# Editing a nanobody against a phosphotyrosine protein phosphatase I domain-containing protein

Target sequence: MNKTTKLPTALFVCVHNAGRSQMAEAFFNRLAKGKANALSAGTAPADAIDPTMVEAMREVGIDISGNKPKALTPDMVGQADVVVTMGCGAEGVCPATFVETEEWGLADPRGKPLPEVRTIRDEIRARVVELLNKVEHGNRSTR

Starting nanobody (VHH) sequence: QVQLQESGGGLVQPGGSLRLSCAASGTIFRTSKMGWYRQAPGKERELVASIGVFGFTKYAESVEGRFTISRDNVKNTLYLQMNSLKPEDTAMYYCRDETYDSWGQGTQVTVSS

A model of the two together, with the target as the first chain:
């Protein structure tokens, strides 16, 4: 497989692809400014994005209302340089993959009031910023 | 075509430290998974440490806690900081671009009193 023109790609996976992984994908793609790419998927995707997640993201200027939850596919895994799982271990379903995998043990925002969703949203944003910094500069910072 | 050049090897006493560098040429460095391997005389080449595009690291059990892999994607350079060196760390150390399966020529590390 020729990877000389491929952007660094992260794949965000949660159970429903209706909250956590959708927020991560959206932050990543906005903040990467074309220098890296993200995909997202669910192991048991929901029918629609949760309205509270849509509202929380609109507060920071990102509209995810048009996104549709989708199932994880082998093609997505094949594109990824890292898989980030977001609570699937605690919920009993994580994809098995040969791709390097990092777990963000984030709480499920489904059914939570907006203030709690904001906390989860902001944690996701912070972790996305850290990932993007590693792509741009590497990890020369201290251990 | 990726070209890799290791440096920083040498002779050091047990308990000492060395820092290996691997200079990569080409714009594909930041999109490649990178690794350090070593081969002692009469032994198979073994993975020492690897680092992914997003900075995810893995270490051989024998070096964990003593060695640190890092990458500088601005300088296109891979590093291996080797602390608390032991005689059993004596080997030729190779830089590898895991994505394109390219190898450097190696740099010798010798740990001897």
């Amino acid at each position: 497989m020729n990877k000389t023109t491929k952007l660094p790609t992260a794949l965000f996976v949660c159970v429903h692809n209706a909250g956590r992984s959708q927020m991560a994908e959206a932050f990543f793609n906005r903040l990467a400014k074309g220098k890296a790419n993200a995909l997202s998927a669910g192991t048991a995707p929901a029918d629609a994005i949760d309205p509270t997640m849509v509202e929380a993201m609109r507060e920071v200027g990102i509209d995810i209302s048009g996104n549709k939850p989708k199932a994880l596919t082998p093609d997505m895994v094949g594109q990824a340089d890292v898989v980030v799982t977001m609570g699937c271990g605690a919920e009993g379903v994580c994809p098995a993959t040969f791709v390097e995998t990092e777990e963000w043990g984030l709480a499920d925002p489904r059914g939570k009031p907006l203030p709690e969703v904001r906390t989860i949203r902001d944690e996701i944003r912070a972790r996305v910023v850290e990932l993007l910094n590693k792509v741009e500069h590497g990890n020369r910072s201290t251990r | 075509q990726v070209q890799l050049q290791e440096s920083g090897g040498g002779l050091v006493q047990p308990g000492g430290s060395l820092r290996l560098s691997c200079a990569a040429s080409g714009t594909i460095f930041r999109t490649s998974k990178m690794g350090w391997y070593r081969q002692a005389p009469g032994k198979e080449r073994e993975l020492v440490a690897s680092i992914g595009v997003f900075g995810f690291t893995k270490y051989a059990e024998s070096v964990e806690g003593r060695f640190t892999i890092s990458r500088d994607n601005v300088k296109n350079t891979l590093y291996l900081q080797m602390n608390s060196l032991k005689p059993e760390d004596t080997a030729m150390y190779y830089c590898r671009d895991e994505t394109y399966d390219s190898w450097g020529q190696g740099t010798q590390v010798t740990v001897s009193s």

The target was a phosphotyrosine protein phosphatase I domain-containing protein. The site brought together its N-terminal loop (T5 to P8), strand residues T9, A10, V82, T101 and E102, and loop residues K35, D81 and E100. Helices contributed F28, L131 and K134 to H137, and a loop followed from G138 to R140. Numbering is sequential along each chain, so nanobody positions do not follow a standard antibody scheme.

In the starting binder, CDR2 residue F54 lay in a largely hydrophobic patch of the target, and CDR1 residue K33 formed a salt bridge with target E100. Binder framework residues R71 to N73 ran alongside the target's C-terminal region, while CDR3 met target K3.

All structures and binding outcomes here were computed, and none was measured. Each candidate was compared with the parent sequence, meaning the best design up to that point.

## 1. R30->Y

In the model, R30->Y in CDR1 rendered the binder much stickier toward the target. The arginine had only grazed target K35 and V135. The tyrosine packed against both, added target P8 and made a hydrogen bond to the K35 backbone. Next to it, binder T31 gained a contact with target T5.

A flat ring probably suited the nonpolar surface of proline, valine and the lysine's carbon chain better than a flexible, charged side chain did. The edit also removed a positive charge from beside K35. Y30 was carried forward.

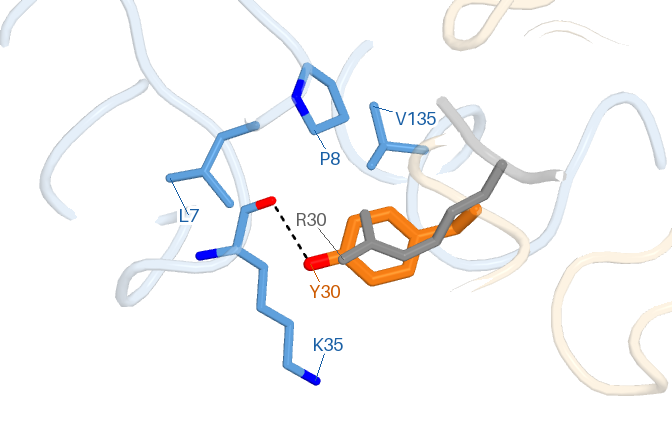
R30->Y near target L7, P8, K35 and V135, with the old side chain in gray, the new one in orange and target residues in blue. In every panel, a dashed line is a polar contact in that particular model; only those that persist from model to model count as bonds in the text.

## 2. G52->N

Carrying G52->N in CDR2, the binder was predicted to be stronger than the parent sequence. Glycine, which has no side chain, had made no consistent contact with the target. The asparagine formed a hydrogen bond to the backbone of target D81.

A short, neutral amide can reach a backbone group without bringing a charge into the interface. The new bond plausibly helped anchor CDR2 at the edge of the hydrophobic patch. N52 joined the parent sequence.

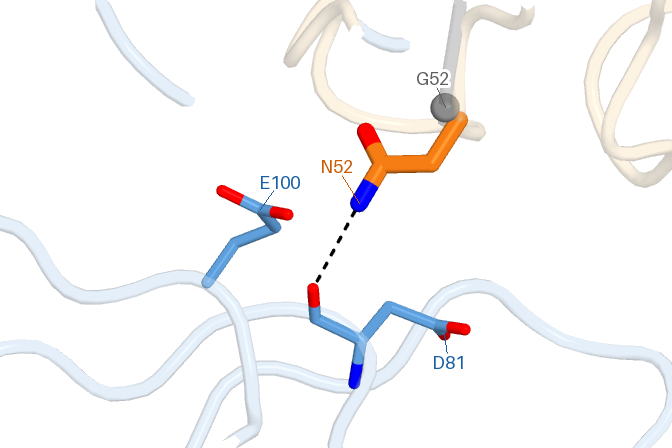
G52->N shown with target D81 and E100.

## 3. Y30->W

Y30->W in CDR1 was a probable impairment, and a large one. Tryptophan still lay against target P8, K35 and V135, but lacked the tyrosine's hydrogen bond to the K35 backbone.

The missing bond was not necessarily the cause, because the ring had also changed size and shape. The wider indole may have fitted poorly between these residues even while touching them all. The parent sequence kept Y30.

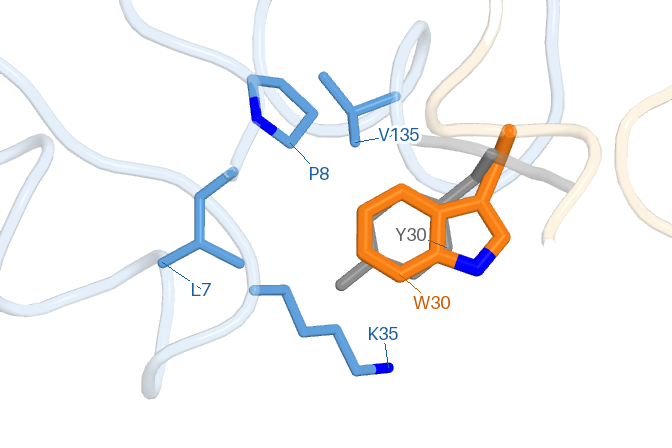
Y30->W shown with target L7, P8, K35 and V135.

## 4. Y100->R

Checked in silico, Y100->R in CDR3 looked like an upgrade. Although Y100 had rested on target K3 in the starting design, it had no persistent target contact in the parent sequence. The arginine only brushed target T5.

So faint a contact did not explain the gain. Arginine tolerates solvent exposure well, which may suit a peripheral position, but it formed no salt bridge with the target. R100 was carried forward.

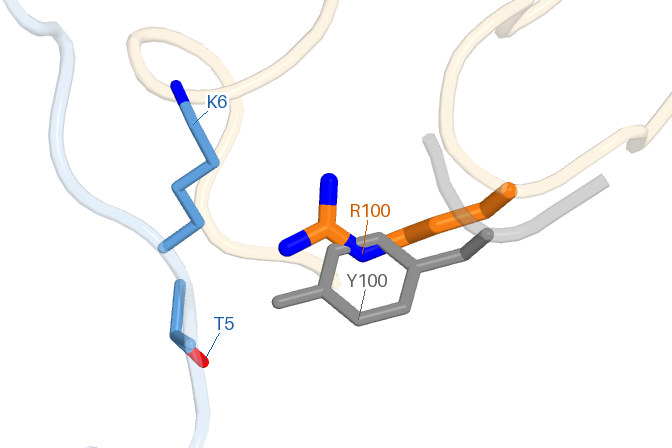
Y100->R shown with target T5 and K6.

## 5. T31->Y

The T31->Y variant, edited in CDR1, was predicted to bind the target far worse. The threonine had packed against target T5. With tyrosine there, the complex could not be modelled reliably, so no new contacts could be assigned.

One possibility was that the space beside the target's N-terminal loop accommodated a small side chain but not a long aromatic one. The residue type that had helped at position 30 did not help one position along. T31 stayed.

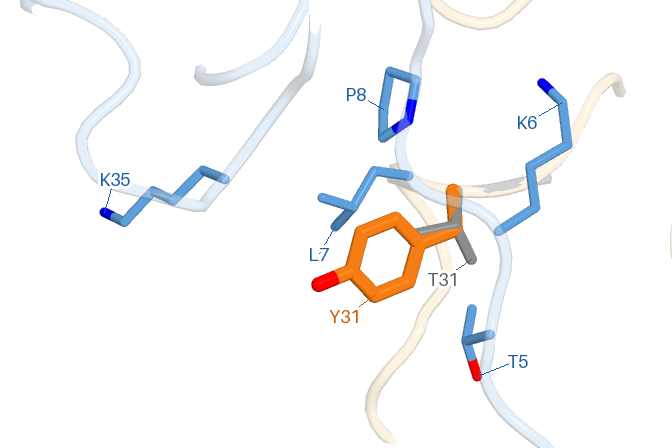
T31->Y shown with target T5, K6, L7, P8 and K35.

## 6. F54->H

The binder with F54->H in CDR2 was expected to bind much less avidly than the parent sequence. The phenylalanine had nestled among target P8, T9, A10, F28, D81, V82, L131 and V135. The histidine variant gave no trustworthy binding arrangement.

Histidine is also a flat ring, but it is smaller and carries nitrogens that need hydrogen-bond partners. Burying them among mostly nonpolar side chains would probably cost more than the ring recovered through packing. F54 was retained.

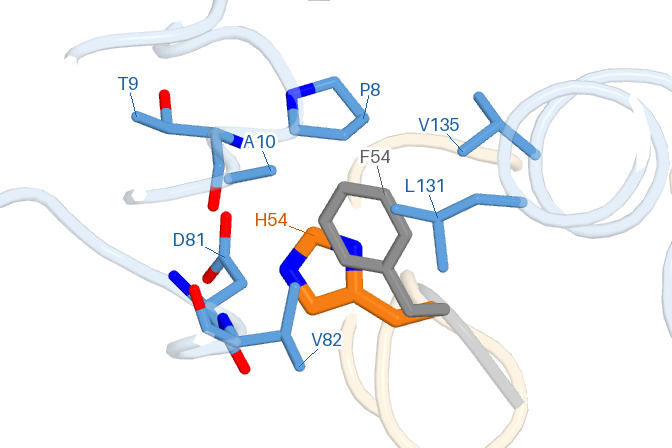
F54->H, with the variant laid onto the earlier design's pose, shown with target P8, T9, A10, D81, V82, L131 and V135.

## 7. F54->Y

F54->Y left the binder far less sticky toward the target in the prediction. The phenylalanine's contacts, including those with target F28, V82 and L131, gave way to a complex whose geometry was uncertain.

Tyrosine differs only by a hydroxyl group, which makes the side chain longer and its tip polar. The result suggested a snug pocket with no room, or no hydrogen-bond partner, for that group. The parent sequence was unchanged.

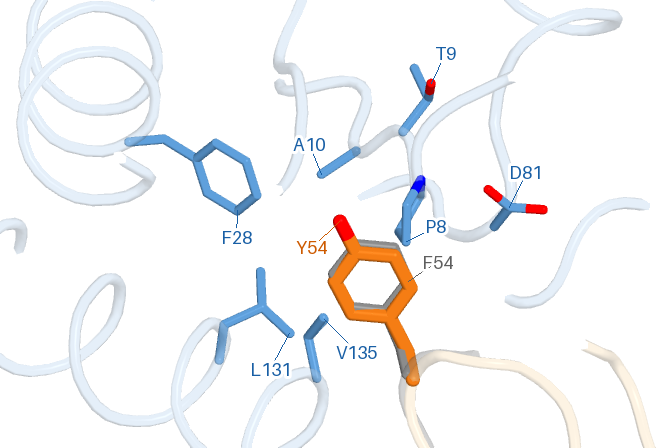
F54->Y shown with target P8, T9, A10, F28, D81, L131 and V135.

## 8. G55->L

With G55->L in CDR2, the binder was probably stronger than the parent sequence. The glycine had made only marginal contact with target N139, whereas leucine packed against target K134, G138 and N139. In the binder's framework, S70 gained a contact with target N139, and V74 gained one with target R140.

Leucine appeared to fill a gap against the end of the target's helix and the loop after it. These target residues are not classically hydrophobic, but a lysine's carbon chain and an exposed glycine backbone both offer surface to pack on. The framework gains suggested that this whole stretch had settled closer to the binder. L55 was carried forward.

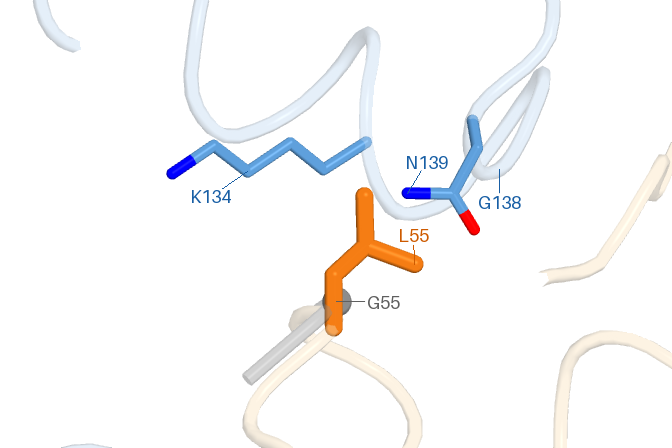
G55->L shown with target K134, G138 and N139.

## 9. F54->I

F54->I in CDR2 amounted to a probable impairment of large size. Isoleucine kept the contacts with target V82 and L131, but lost those the phenylalanine had made with P8, T9, A10, F28, D81 and V135.

Hydrophobicity alone seemed insufficient here. A shorter, branched side chain probably could not span the pocket as the flat ring had, and left much of it unfilled. F54 remained.

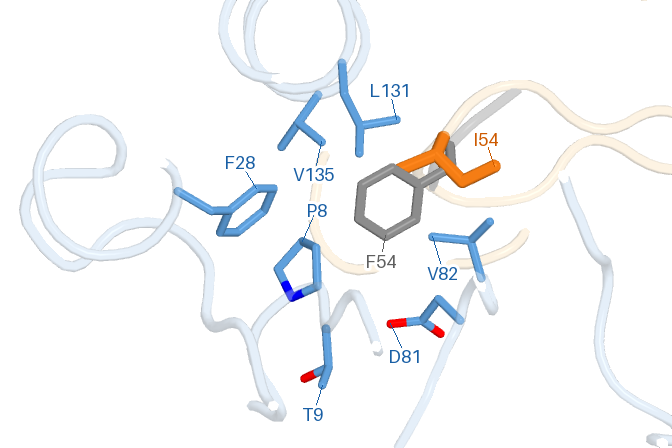
F54->I shown with target P8, T9, F28, D81, V82, L131 and V135.

## 10. L55->E

Computationally, L55->E in CDR2 looked like a major downgrade. Glutamate still touched target K134, but lost the leucine's packing on G138 and N139. The framework also loosened: binder S70 no longer touched target N139, binder R71 lost a hydrogen bond to N139, and binder D72 stopped packing on target R140.

An acid beside a lysine might seem attractive, yet no salt bridge appeared. A carboxylate prefers to stay hydrated and probably supported the target loop poorly, which would account for the losses spreading beyond the edited residue. The parent sequence kept L55.

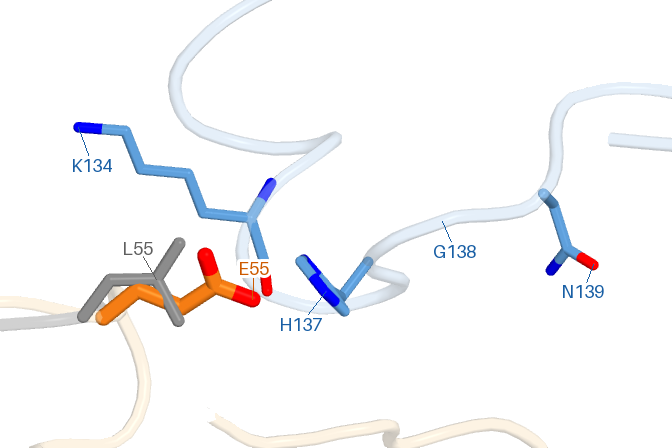
L55->E shown with target K134, H137, G138 and N139.

## 11. V53->I

The V53->I variant, edited in CDR2, bound the target far worse in the model. Valine had packed against target P8 and D81. Isoleucine kept P8 but exchanged D81 for V135.

This shift did not clearly account for so large a drop. Position 53 lies between binder N52 and F54, which both contacted target D81, so even one extra carbon may have disturbed a closely fitted loop. V53 stayed.

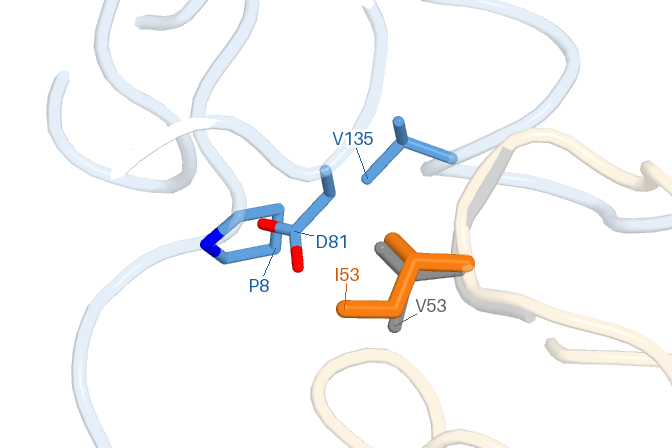
V53->I shown with target P8, D81 and V135.

## 12. Y30->F

The binder with Y30->F in CDR1 was expected to bind about as avidly as the parent sequence. Phenylalanine preserved the packing on target P8, K35 and V135, without the hydrogen bond to the K35 backbone.

This implied that the bond contributed little and that the six-membered ring did most of the work. Tryptophan had lost the same bond and fared far worse, so its bulk or shape was the likelier problem. With no clear gain from the edit, Y30 was retained.

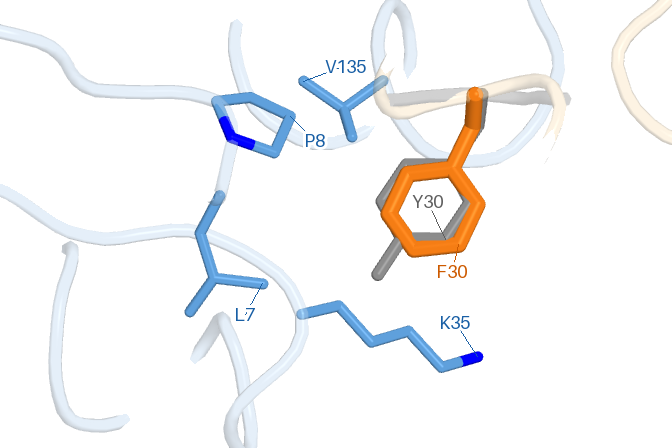
Y30->F shown with target L7, P8, K35 and V135.

## 13. K58->R

As modelled, K58->R in CDR2 made the binder neither more nor less sticky toward the target. Lysine and arginine each only skimmed target E100. Elsewhere, binder K75 came close to the like-charged target R140, with no evident net effect.

The swap preserved a positive charge at the rim of the interface and created no salt bridge, which fitted the unchanged outcome. The parent sequence kept K58.

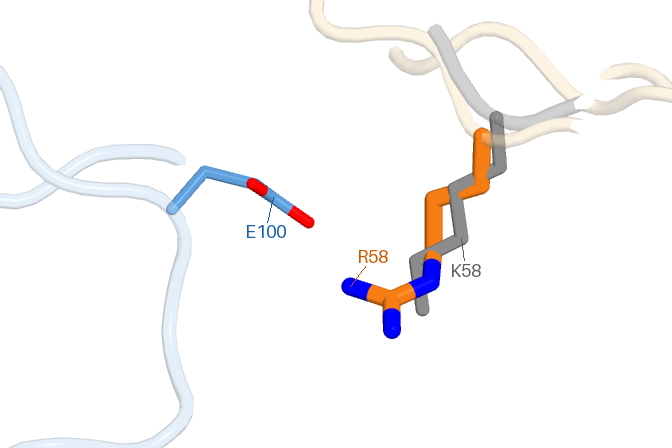
K58->R shown with target E100.

## 14. F54->W

Carrying F54->W in CDR2, the binder was predicted to be much weaker than the parent sequence. Tryptophan touched all the same target residues as phenylalanine, but its neighbours lost ground. Binder N52 lost its hydrogen bond to the target D81 backbone, binder V53 came away from D81, and binder S70 came away from target N139.

The larger ring probably entered the pocket only by pushing the surrounding binder out of position. Keeping a residue's own contacts was therefore no guarantee of a good fit. F54 was retained.

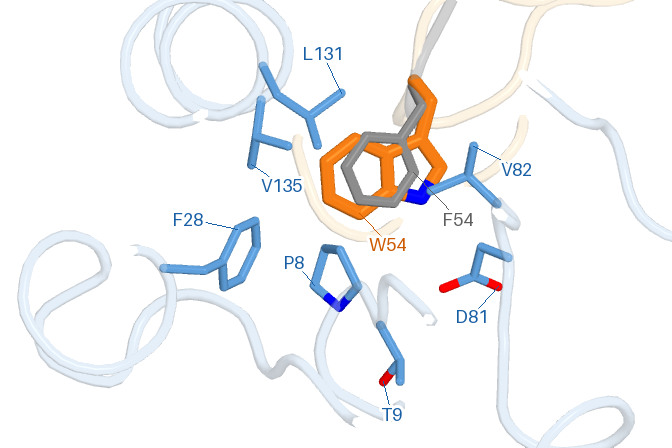
F54->W shown with target P8, T9, F28, D81, V82, L131 and V135.

## 15. Y30->P

For Y30->P in CDR1, the prediction was a severe impairment. Proline made only glancing contact with target P8 and V135, and lost both the packing and the hydrogen bond that tyrosine had made with target K35.

Since phenylalanine had managed without that bond, the lost packing was the more plausible cause. Proline's ring folds back onto its own backbone, so it has little reach and may also have distorted the loop. Y30 stayed.

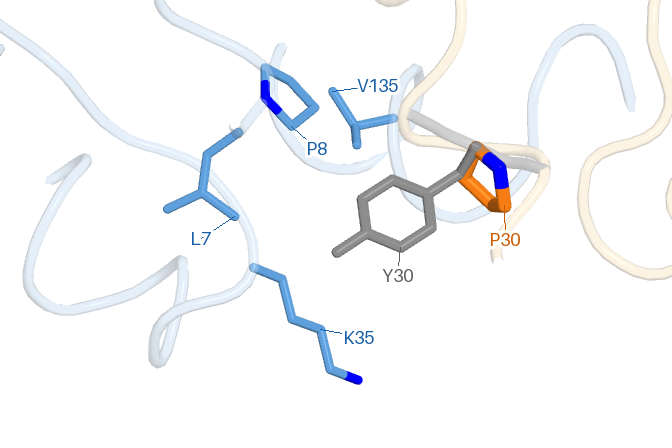
Y30->P shown with target L7, P8, K35 and V135.

## The best design

The best design was the product of candidate 8, carrying R30->Y + G52->N + G55->L + Y100->R. It was predicted to bind far better than the starting nanobody, and its interface was modelled with confidence.

Final sequence: QVQLQESGGGLVQPGGSLRLSCAASGTIFYTSKMGWYRQAPGKERELVASINVFLFTKYAESVEGRFTISRDNVKNTLYLQMNSLKPEDTAMYYCRDETRDSWGQGTQVTVSS

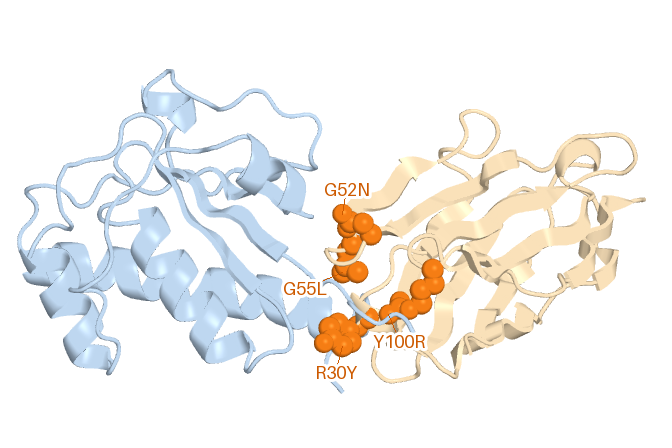
The whole final complex, with the target in pale blue, the binder in pale orange and the side chains that differ from the start as orange spheres.

## What the predictions favored for this target

CDR2 carried the centre of the interface. The predictions favored phenylalanine at binder position 54, in the pocket lined by target P8, F28, V82, L131 and V135. Around it, they favored asparagine at 52 to bond to the target D81 backbone, valine at 53, and nonpolar leucine at 55 against target K134, G138 and N139.

In CDR1, they favored tyrosine or phenylalanine at 30, lying on target P8, K35 and V135, with a small threonine at 31. Lysine and arginine were interchangeable at 58, and arginine was preferred to tyrosine at 100 for reasons the contacts left unclear.

Binder F56 packed on target V82, E100 and T101. Framework residues S70 to V74 held the target's V135 to R140 stretch through packing, backbone hydrogen bonds and a salt bridge from binder D72 to target R140. These positions were never edited, so their preferences remained untested.

The predictions argued against polar, smaller or larger replacements at 54, tryptophan or proline at 30, added bulk at 31 or 53, and an acid at 55. Overall, they favored filling open space with side chains of matching size while leaving the closely fitted core intact.